The nanobody in this study covers a mixed patch of helix, strand and loop on OLC1v1006647C1, a protein from the plant Oldenlandia corymbosa. The patch combines greasy side chains, tyrosines, exposed backbone and charges of both signs. All structures and binding outcomes here are computed: they reflect how good the interface is predicted to be, and no experiment stands behind them.

Target sequence: MASFPLVFLLLFCFRIAESAYIGEIITSFCNENSTLASAQMSANIDVVLAQLDANTAKNDGFSISTYGQGKDTVYGLGQCRKDVNSSACSTCIHNAAGYIRQSCYYSANSTDERIYYDSCLLRYSDQKFLGIFDPSIYINLPYGDKAHKVNKNPEFFRKQVGILMNDIISQAIVPGNKGFFGKGSIAISASETVYGVVQCTQDVSTSTCSTCLNTGLSNFPKLCRKLKTTGCRIQYGSCFLRYETDPF

Starting nanobody: EVQLVESGGGLVQAGDSLRLSCTASGRNVSRATFAWFRQAPGKEREFVSVIDLARGSTDYADSVRGRFSISADSAKNTVYLQMNSLKPEDTAVYYCAVSLNLIGRGRRSEDAYKHWGQGTQVTVSS

Predicted starting complex, target first:
């Protein structure tokens, strides 16, 4: 008698927790061309995800994992945004590890998946992706609603975003900046400010990080509605670029 | 490869109801995110509503909240937009769009969606 109400409450609490963490998801990417995992590959994916969940926050917000042999080898990467604390990092990675296999529109058995949260990212693949920037795989997320349209002095807005993004890219690729992180802001009027953040994944070289970030910057006109929107994110496998008029 | 076909548009009078359908084919979309957008003559395309089939969540533009309802029938690979209490300002071509990725933030932006239907005309007369 008492056990039924307790079990029901635990299931309800689990669903509430899932809903709370869903609000932090930015997007996922399911490689439509990936193969479906064998039983062995699926087990190896779970090992990689468990290792990333256990290690990413402990390792200053970055970890890689490789597990399995031959055709069943799985490669994984976990990274937190540099400006979040260890607790937020651990929570984000744990939630991402629980959802990443469910984020594929066609199967929970995809062999190549990425999920991006506001505070972290996870990726696993049956292909060797570590250290490699692929500019052909990206997701762009400009704001598209009327409340985020640049109506006042759009040429000045574009110039200020360009200055901001060049500055924070320079921060991210400074020799010795192992986090590849840049963050800043710039005024666009007496009362309005644009905030920016960039980060590369720590598996790449400084020169690859520079290439990823500058590729994203050069694509802002195409991918961010010619900078006529007050916020945009461009997400690659090796880096992201983001600007908004609200602070992070 | 994903193809979307809208239907159910037409001419109605203010205060009437109309239900739009969007049927998907070509791929399994049972976990996809579907959205409705609309474009009135001479205006930019605007967000109307979204449903995340993987998590069951929905959202609406303020101009339609409380009047429009989005739902899905997974057995038919079909998403519906129930439009009640229609106003002349709702006159537009209505487009169905789908994202094959999980989308959290930015799901109101048309740029999040790579696959679009051809649109169905809704005209609301006074």
């Amino acid at each position: 008698m008492a056990s039924f109400p307790l079990v029901f409450l635990l299931l309800f609490c689990f669903r509430i927790a899932e809903s709370a963490y869903i609000g932090e998801i930015i997007t996922s990417f399911c490689n439509e061309n990936s193969t479906l995992a064998s039983a062995q590959m699926s087990a190896n994916i779970d090992v990689v995800l468990a290792q990333l969940d256990a290690n990413t926050a402990k390792n200053d917000g970055f970890s890689i994992s490789t597990y399995g042999q031959g055709k069943d080898t799985v490669y994984g990467l976990g990274q937190c945004r540099k400006d979040v604390n260890s607790s937020a990092c651990s929570t984000c990675i744990h939630n991402a590890a629980g959802y990443i296999r469910q984020s594929c529109y066609y199967s929970a058995n995809s062999t190549d998946e990425r999920i991006y949260y506001d505070s972290c990212l996870l990726r696993y693949s049956d292909q060797k992706f570590l250290g490699i920037f692929d500019p052909s795989i990206y997701i762009n997320l400009p704001y598209g609603d009327k409340a985020h349209k640049v109506n006042k002095n759009p040429e000045f807005f574009r110039k200020q975003v360009g200055i901001l993004m060049n500055d924070i890219i320079s921060q991210a690729i400074v020799p010795g900046n192992k986090g590849f992180f840049g963050k800043g802001s710039i005024a666009i009027s007496a009362s309005e400010t644009v905030y920016g953040v960039v980060q590369c994944t720590q598996d790449v070289s400084t020169s690859t990080c520079s290439t990823c970030l500058n590729t994203g910057l050069s694509n802002f006109p195409k991918l961010c509605r010619k900078l006529k929107t007050t916020g945009c994110r461009i997400q690659y496998g090796s880096c992201f670029l983001r600007y908004e008029t609200d602070p992070f | 490869e994903v193809q979307l076909v809208e239907s159910g548009g037409g001419l109605v009078q203010a205060g009437d109801s109309l239900r739009l359908s969007c049927t998907a084919s070509g791929r399994n979309v049972s976990r996809a995110t579907f959205a409705w957008f609309r474009q009135a003559p001479g205006k930019e395309r605007e967000f109307v509503s979204v449903i995340d089939l993987a998590r069951g969540s929905t959202d609406y533009a303020d101009s339609v909240r409380g009047r429009f309802s989005i739902s899905a029938d997974s057995a038919k690979n079909t998403v519906y937009l129930q439009m009640n209490s229609l106003k002349p300002e709702d006159t537009a071509v209505y487009y169905c769009a789908v994202s094959l990725n999980l989308i959290g933030r930015g799901r109101r932006s048309e740029d999040a969606y790579k696959h679009w239907g051809q649109g169905t005309q809704v005209t609301v007369s006074s």

Residues are numbered sequentially along each chain, not by an antibody scheme. On the target, a strand from Ile26 to Cys30 lies beside Ile22 and Ile25. Nearby are Tyr99, Ser103, Tyr105 and Tyr106, while Asn140 to Gly144 and Arg225 form another edge. The binder's CDR3 does most of the work. Its Leu102 and Gly104 hydrogen-bond through their backbones to the strand region, its Arg105 pairs with the target's Asp118 and Glu244, and its Asp111 pairs with the target's Arg225. From CDR1, Arg27 pairs with the target's Glu32 and Arg31 reaches the backbone of Gln102.

### R105G + S109G

What happens when two polar CDR3 residues of the starting design both become glycine? The variant is expected to bind about as well as its parent, so the start stays the best design so far. Arg105 gives up its salt bridges with the target's Asp118 and Glu244, and Ser109 its hydrogen bond to the backbone of Pro142. Gly105 gains a backbone-to-backbone hydrogen bond with Ile25. Arg105 also sits near the target's Arg242, and that repulsion may be why losing its charge costs little.

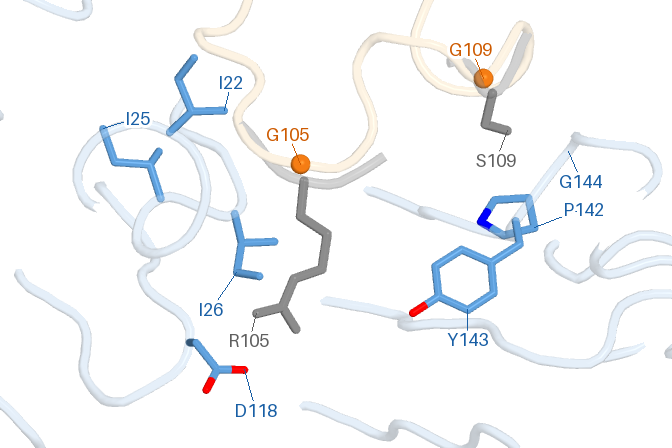
Close-up of R105G + S109G, old side chains gray, new ones orange, and target residues including Ile25, Asp118 and Pro142 blue. Dashes in these pictures mark polar contacts in a single prediction; the text counts only contacts that most of the models share.

### L100S + E110D

Leu100 lies on the target's Tyr105, and Glu110 only grazes Arg225. How does the start fare with serine and aspartate there? It is predicted to hold level, and the best design so far does not change. Ser100 touches Tyr105 and Tyr106 and adds a backbone-to-backbone hydrogen bond with Tyr105, while Asp110 forms a salt bridge with Arg225. These contacts look like gains, yet they do not show up in the outcome, and the contacts do not say why.

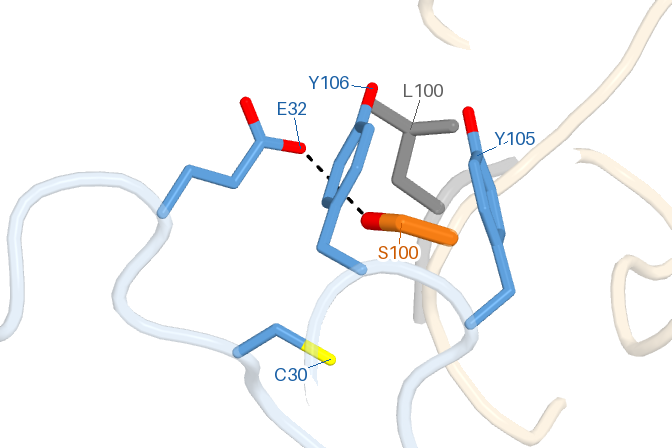
Close-up of L100S, with the target's Cys30, Glu32, Tyr105 and Tyr106.

### R105P + D111N

Can CDR3 of the start take proline at 105 and asparagine at 111? This variant underperforms in silico and is set aside. Before the changes, Arg105 pairs with the target's Asp118 and Glu244, while Asp111 pairs with Arg225 and rests on Pro142. Afterward the model finds no dependable placement, so there are no new contacts to read. Both changes remove charge, and proline is also rigid; either could contribute, but the pair cannot be separated.

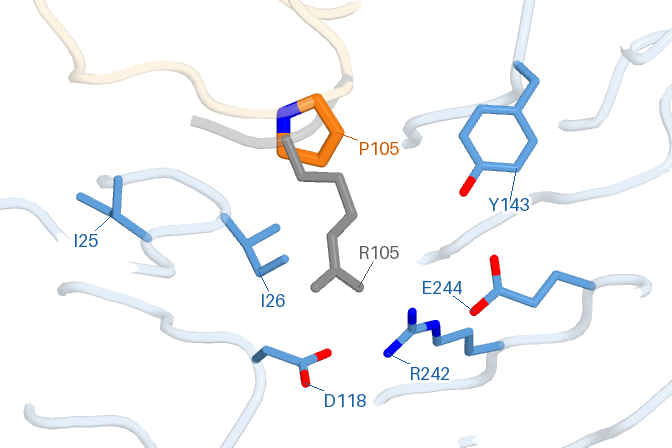
Close-up of R105P, with the target's Ile25, Ile26, Asp118, Tyr143, Arg242 and Glu244.

### R105K

What if Arg105 of the start keeps its positive charge but becomes lysine? The prediction is essentially unchanged, and the start remains the best design so far. Lys105 keeps the salt bridge with the target's Asp118, loses the one with Glu244, and gains a backbone-to-backbone hydrogen bond with Ile25. It still sits near the like-charged Arg242, so the mixed charges around this position may leave little to choose between the two residues.

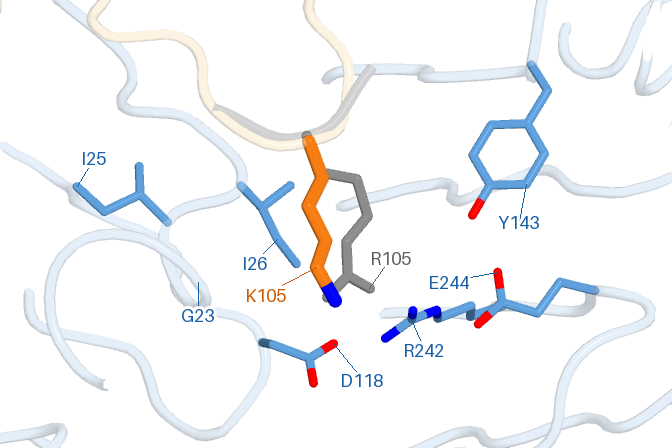
Close-up of R105K, with the target's Gly23, Ile25, Ile26, Asp118, Tyr143, Arg242 and Glu244.

### G104L

Gly104 meets the target's Ile26 through a backbone-to-backbone hydrogen bond. Does the start gain from a leucine side chain here? It is expected to be a weaker binder, and the change is not kept. The model gives no trustworthy position for Leu104, so its contacts cannot be compared. One possible reading is that the added bulk is hard to fit beside the strand.

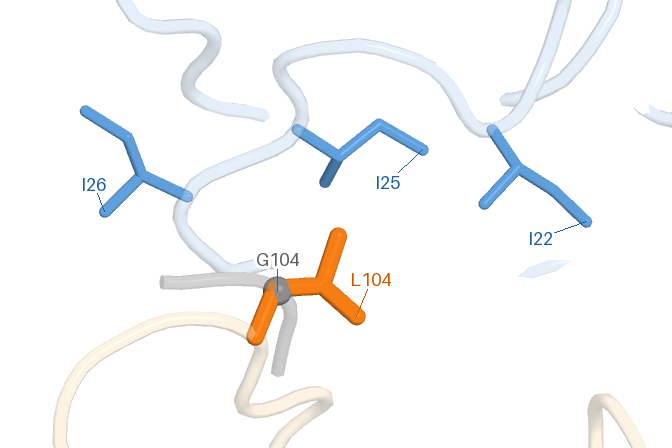
Close-up of G104L, with the target's Ile22, Ile25 and Ile26.

### D111E

Asp111 of the start already pairs with the target's Arg225 and rests on Pro142. What does one more carbon in the side chain do? This variant outperforms its parent in silico and becomes the best design so far. Glu111 keeps both contacts and also packs against Asn140, while the binder's Asn101 gains a hydrogen bond to the backbone of Ser28. The longer acid probably covers more of this edge without giving up its charge pairing.

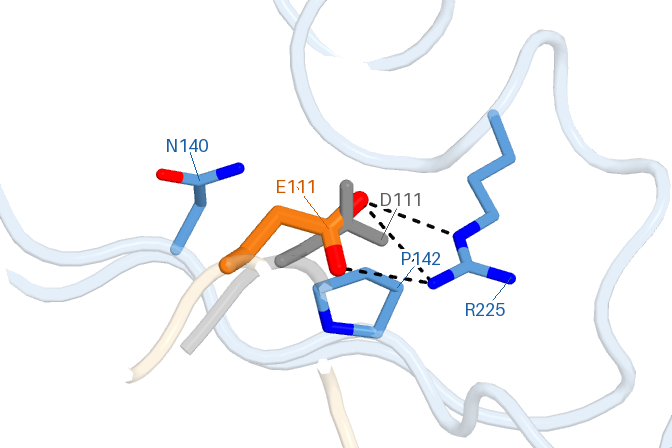
Close-up of D111E, with the target's Asn140, Pro142 and Arg225.

### L102A

With Glu111 in place, what follows from trimming Leu102, in the middle of CDR3, to alanine? The smaller residue is expected to make a stronger binder, and the change is carried forward. Leu102 packs against the target's Ile25 and Ser103; Ala102 touches Tyr99, Ser103 and Tyr105 instead. The backbone hydrogen bonds to Thr27, Ser28 and Ser103 all remain, though Asn101 loses its bond to the backbone of Ser28. A small side chain may simply suit this crowded spot better.

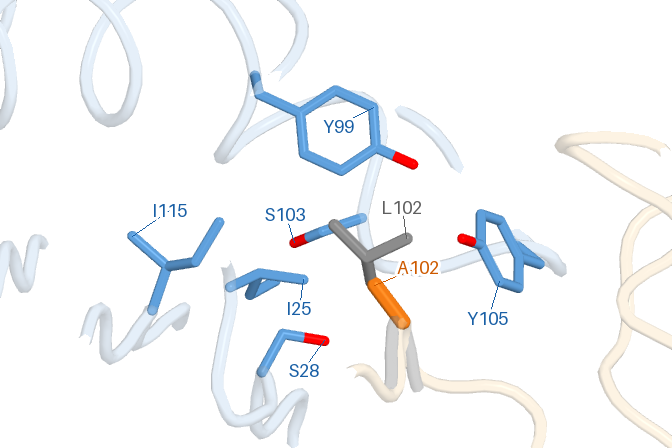
Close-up of L102A, with the target's Ile25, Ser28, Tyr99, Ser103, Tyr105 and Ile115.

### A54M + I103F

Can larger greasy side chains in CDR2 and CDR3 improve the best design so far? With both changes it is predicted to be a far weaker binder, and neither is kept. Ala54 touches the target's Tyr105, whereas Met54 moves to Tyr99. Ile103 only brushes the strand, whereas Phe103 packs on Ile26 and Thr27. Meanwhile Ala102 loses its backbone bond and its packing with Ser103, and Leu100 loses its backbone bond with Tyr105. The extra bulk may disturb these neighbors, but the two changes cannot be told apart.

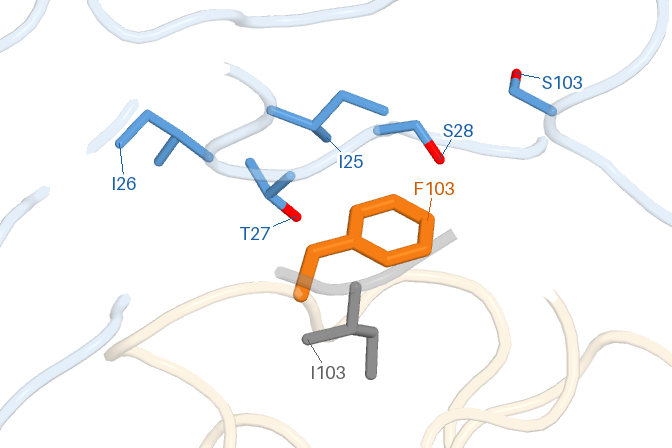
Close-up of I103F, with the target's Ile25, Ile26, Thr27, Ser28 and Ser103.

### R31I

Arg31 in CDR1 lies against the target's Tyr105. What becomes of the best design so far if it is isoleucine? The variant underperforms by a wide margin in silico, so Arg31 stays. Ile31 still packs on Tyr105, so the contacts do not explain the size of the drop. Isoleucine does lack arginine's charge and its ability to hydrogen-bond, which may be what is missed.

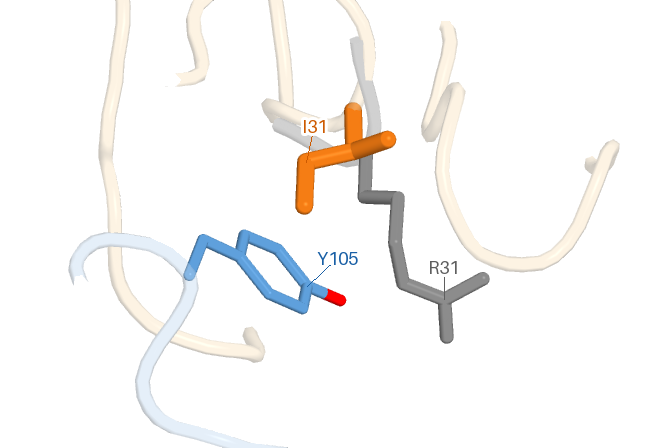
Close-up of R31I, with the target's Tyr105.

### I103V + E111K

Here Ile103 becomes the slightly smaller valine, and Glu111 swaps its negative charge for lysine's positive one. How does the best design so far respond? A far weaker binder is expected, and both changes are dropped. Val103 still only skims the strand. Lys111 keeps touching the target's Asn140 and Pro142 but has no salt bridge with Arg225. A new pairing between the binder's Glu44 and Arg225 does not rescue the prediction. Placing like charges together at 111 is the likelier cause, though the pair was not split.

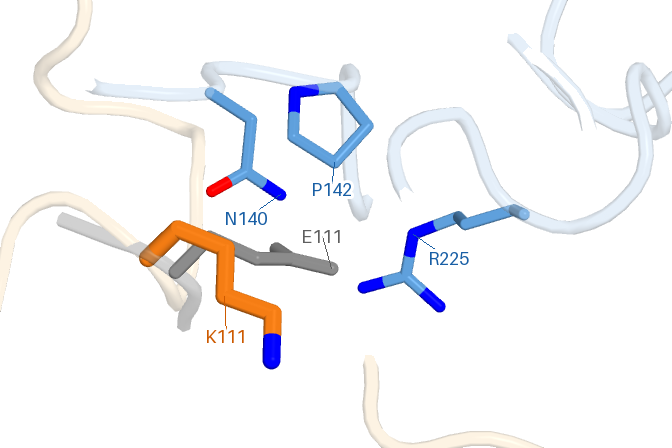
Close-up of E111K, with the target's Asn140, Pro142 and Arg225.

### A102R

Would a long, charged side chain at 102 serve the best design so far better than alanine? The prediction is far worse, and Ala102 is retained. Arg102 actually touches more of the target, adding Ile22, Ile25 and a hydrogen bond to Tyr99. However, the backbone bonds that link position 102 to Ser103 and Leu100 to Tyr105 both disappear. The large residue may gain its contacts at the expense of the local fit.

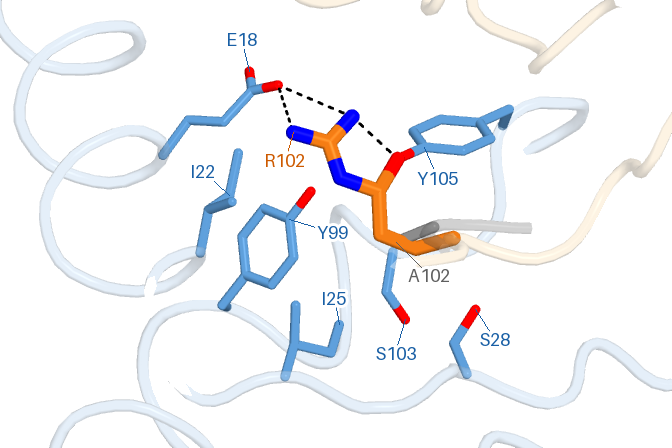
Close-up of A102R, with the target's Glu18, Ile22, Ile25, Ser28, Tyr99, Ser103 and Tyr105.

### G104F

Position 104 comes up again, now with phenylalanine in the best design so far. What does the aromatic ring bring? Practically no difference is predicted, so glycine stays. Phe104 keeps the backbone bond with the target's Ile26 and packs on Ile22, Ile25 and Tyr99. That greasy contact seems to offset the cost of the bulk without adding a net benefit. G104L was tried in an earlier background, so the two are not a strict comparison.

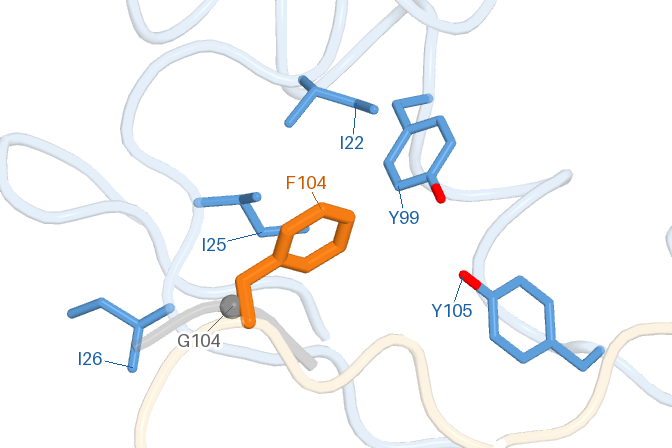
Close-up of G104F, with the target's Ile22, Ile25, Ile26, Tyr99 and Tyr105.

### A102P + E111D

What if Ala102 turns into proline while Glu111 goes back to aspartate? The pair makes the best design so far a far weaker binder by prediction, and it is rejected. Asp111 keeps the salt bridge with the target's Arg225 but no longer touches Asn140. Pro102 keeps a backbone bond to Thr27 but loses those with Ser28 and Ser103. Proline's limited capacity for backbone hydrogen bonding fits this loss, although the shorter acid may add to the drop.

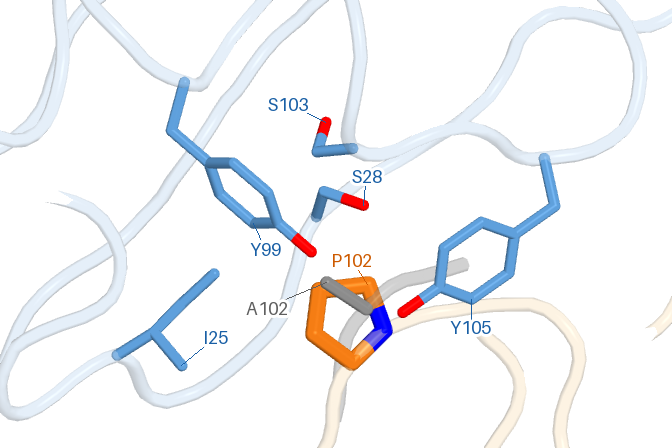
Close-up of A102P, with the target's Ile25, Ser28, Tyr99, Ser103 and Tyr105.

### R107K + S109Y

Arg107 has no lasting contact with the target, while Ser109 bonds to the backbone of Pro142. What do lysine and tyrosine do at these sites? Together they outperform the best design so far in silico and take its place. Lys107 still makes no steady contact. Tyr109 packs on the target's Pro142, Tyr143 and Arg225 and bonds to the backbone of Gly144. The broad aromatic ring is a plausible source of the gain, but no variant tests it alone.

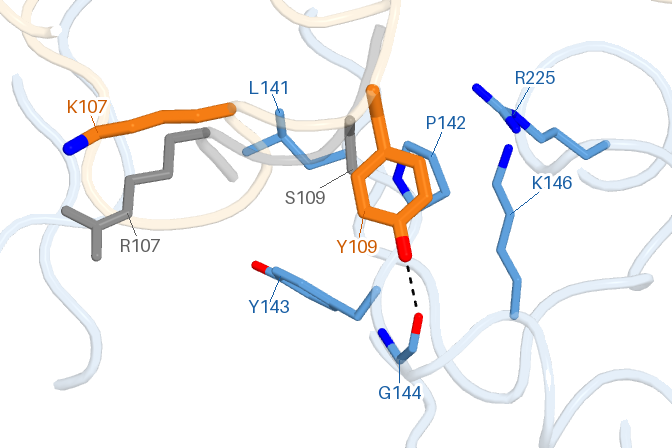
Close-up of R107K + S109Y, with the target's Leu141, Pro142, Tyr143, Gly144, Lys146 and Arg225.

### L100V + A102I

How does the best design so far take to two branched greasy residues, valine at 100 and isoleucine at 102? It is expected to be a weaker binder with them, and they are not adopted. Val100 keeps the backbone bond with the target's Tyr105 and packs there and on Glu32 instead of on Tyr106. Ile102 gains Ile25 but loses Tyr99, Tyr105 and the backbone bond with Ser103. Extra size at 102 may again be the problem, though Val100 could share the blame.

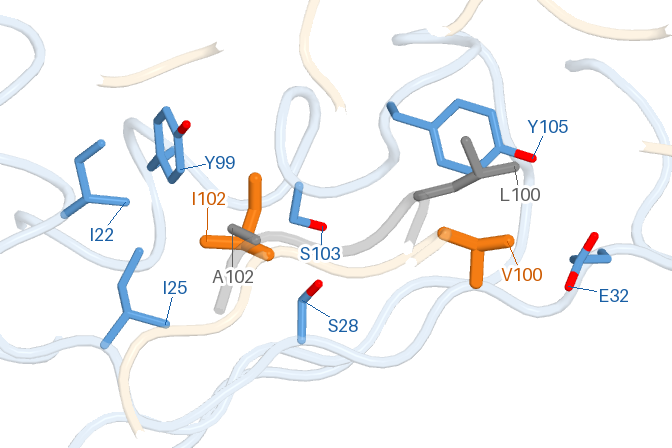
Close-up of L100V + A102I, with the target's Ile22, Ile25, Ser28, Glu32, Tyr99, Ser103 and Tyr105.

### S99K

Ser99, at the start of CDR3, only just reaches the target's Tyr105. Does a lysine there help the best design so far? The variant underperforms in silico, and serine stays. Lys99 lightly meets Thr27 and Ser28. Nearby, Asn101 gains hydrogen bonds to Ser28 but no longer packs on Phe29, and Arg27 loses its bond to the backbone of Glu32. The long charged side chain appears to find no partner that would repay the disturbance.

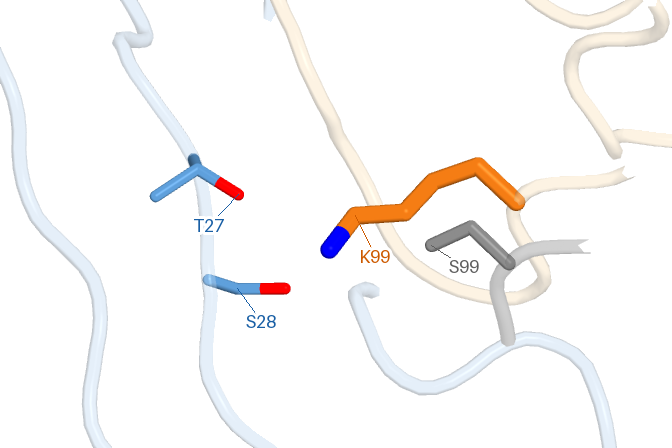
Close-up of S99K, with the target's Thr27 and Ser28.

### The overall best

Which design comes out ahead? It is the one carrying D111E, L102A, R107K and S109Y, and it is predicted to be a far stronger binder than the start.

Final nanobody: EVQLVESGGGLVQAGDSLRLSCTASGRNVSRATFAWFRQAPGKEREFVSVIDLARGSTDYADSVRGRFSISADSAKNTVYLQMNSLKPEDTAVYYCAVSLNAIGRGKRYEEAYKHWGQGTQVTVSS

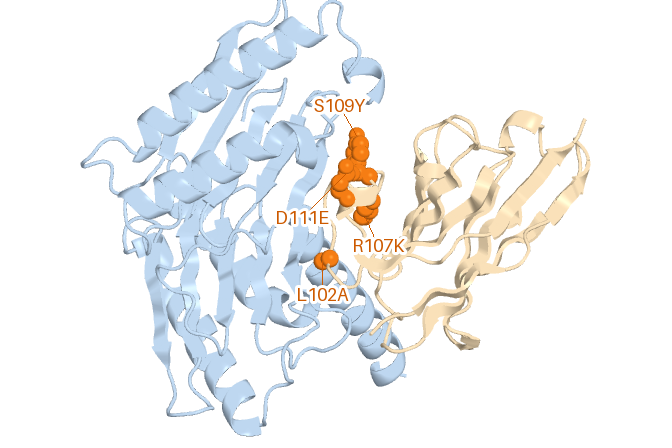
The whole final complex, target pale blue and binder pale orange, with the side chains that differ from the start as orange spheres.

### What this target wants from a binder

Where should a designer spend effort? The predictions favor a CDR3 that runs along the target's strand at Thr27 and Ser28, held largely by backbone hydrogen bonds. Position 102 wants a small side chain: alanine is favored over leucine and arginine, and the variants with proline or isoleucine there also fall, each alongside a second change. Position 104 is best left as glycine, since phenylalanine only breaks even and leucine does worse.

Position 111 calls for a negative charge facing the target's Arg225, with glutamate favored over aspartate; lysine or asparagine there appears only in variants that fall. Position 109 seems to welcome tyrosine beside Pro142 and Tyr143, though that change came together with R107K. In CDR1, Arg31 should stay: in the final model it pairs with Glu18 and bonds to the backbone of Gln102. Position 105 is tolerant, with arginine, lysine and probably glycine much alike.

What is best avoided? Bulk at 102, positive charge facing Arg225, and a lysine at 99 all count against a design here. More contacts alone do not promise a better prediction, as A102R shows.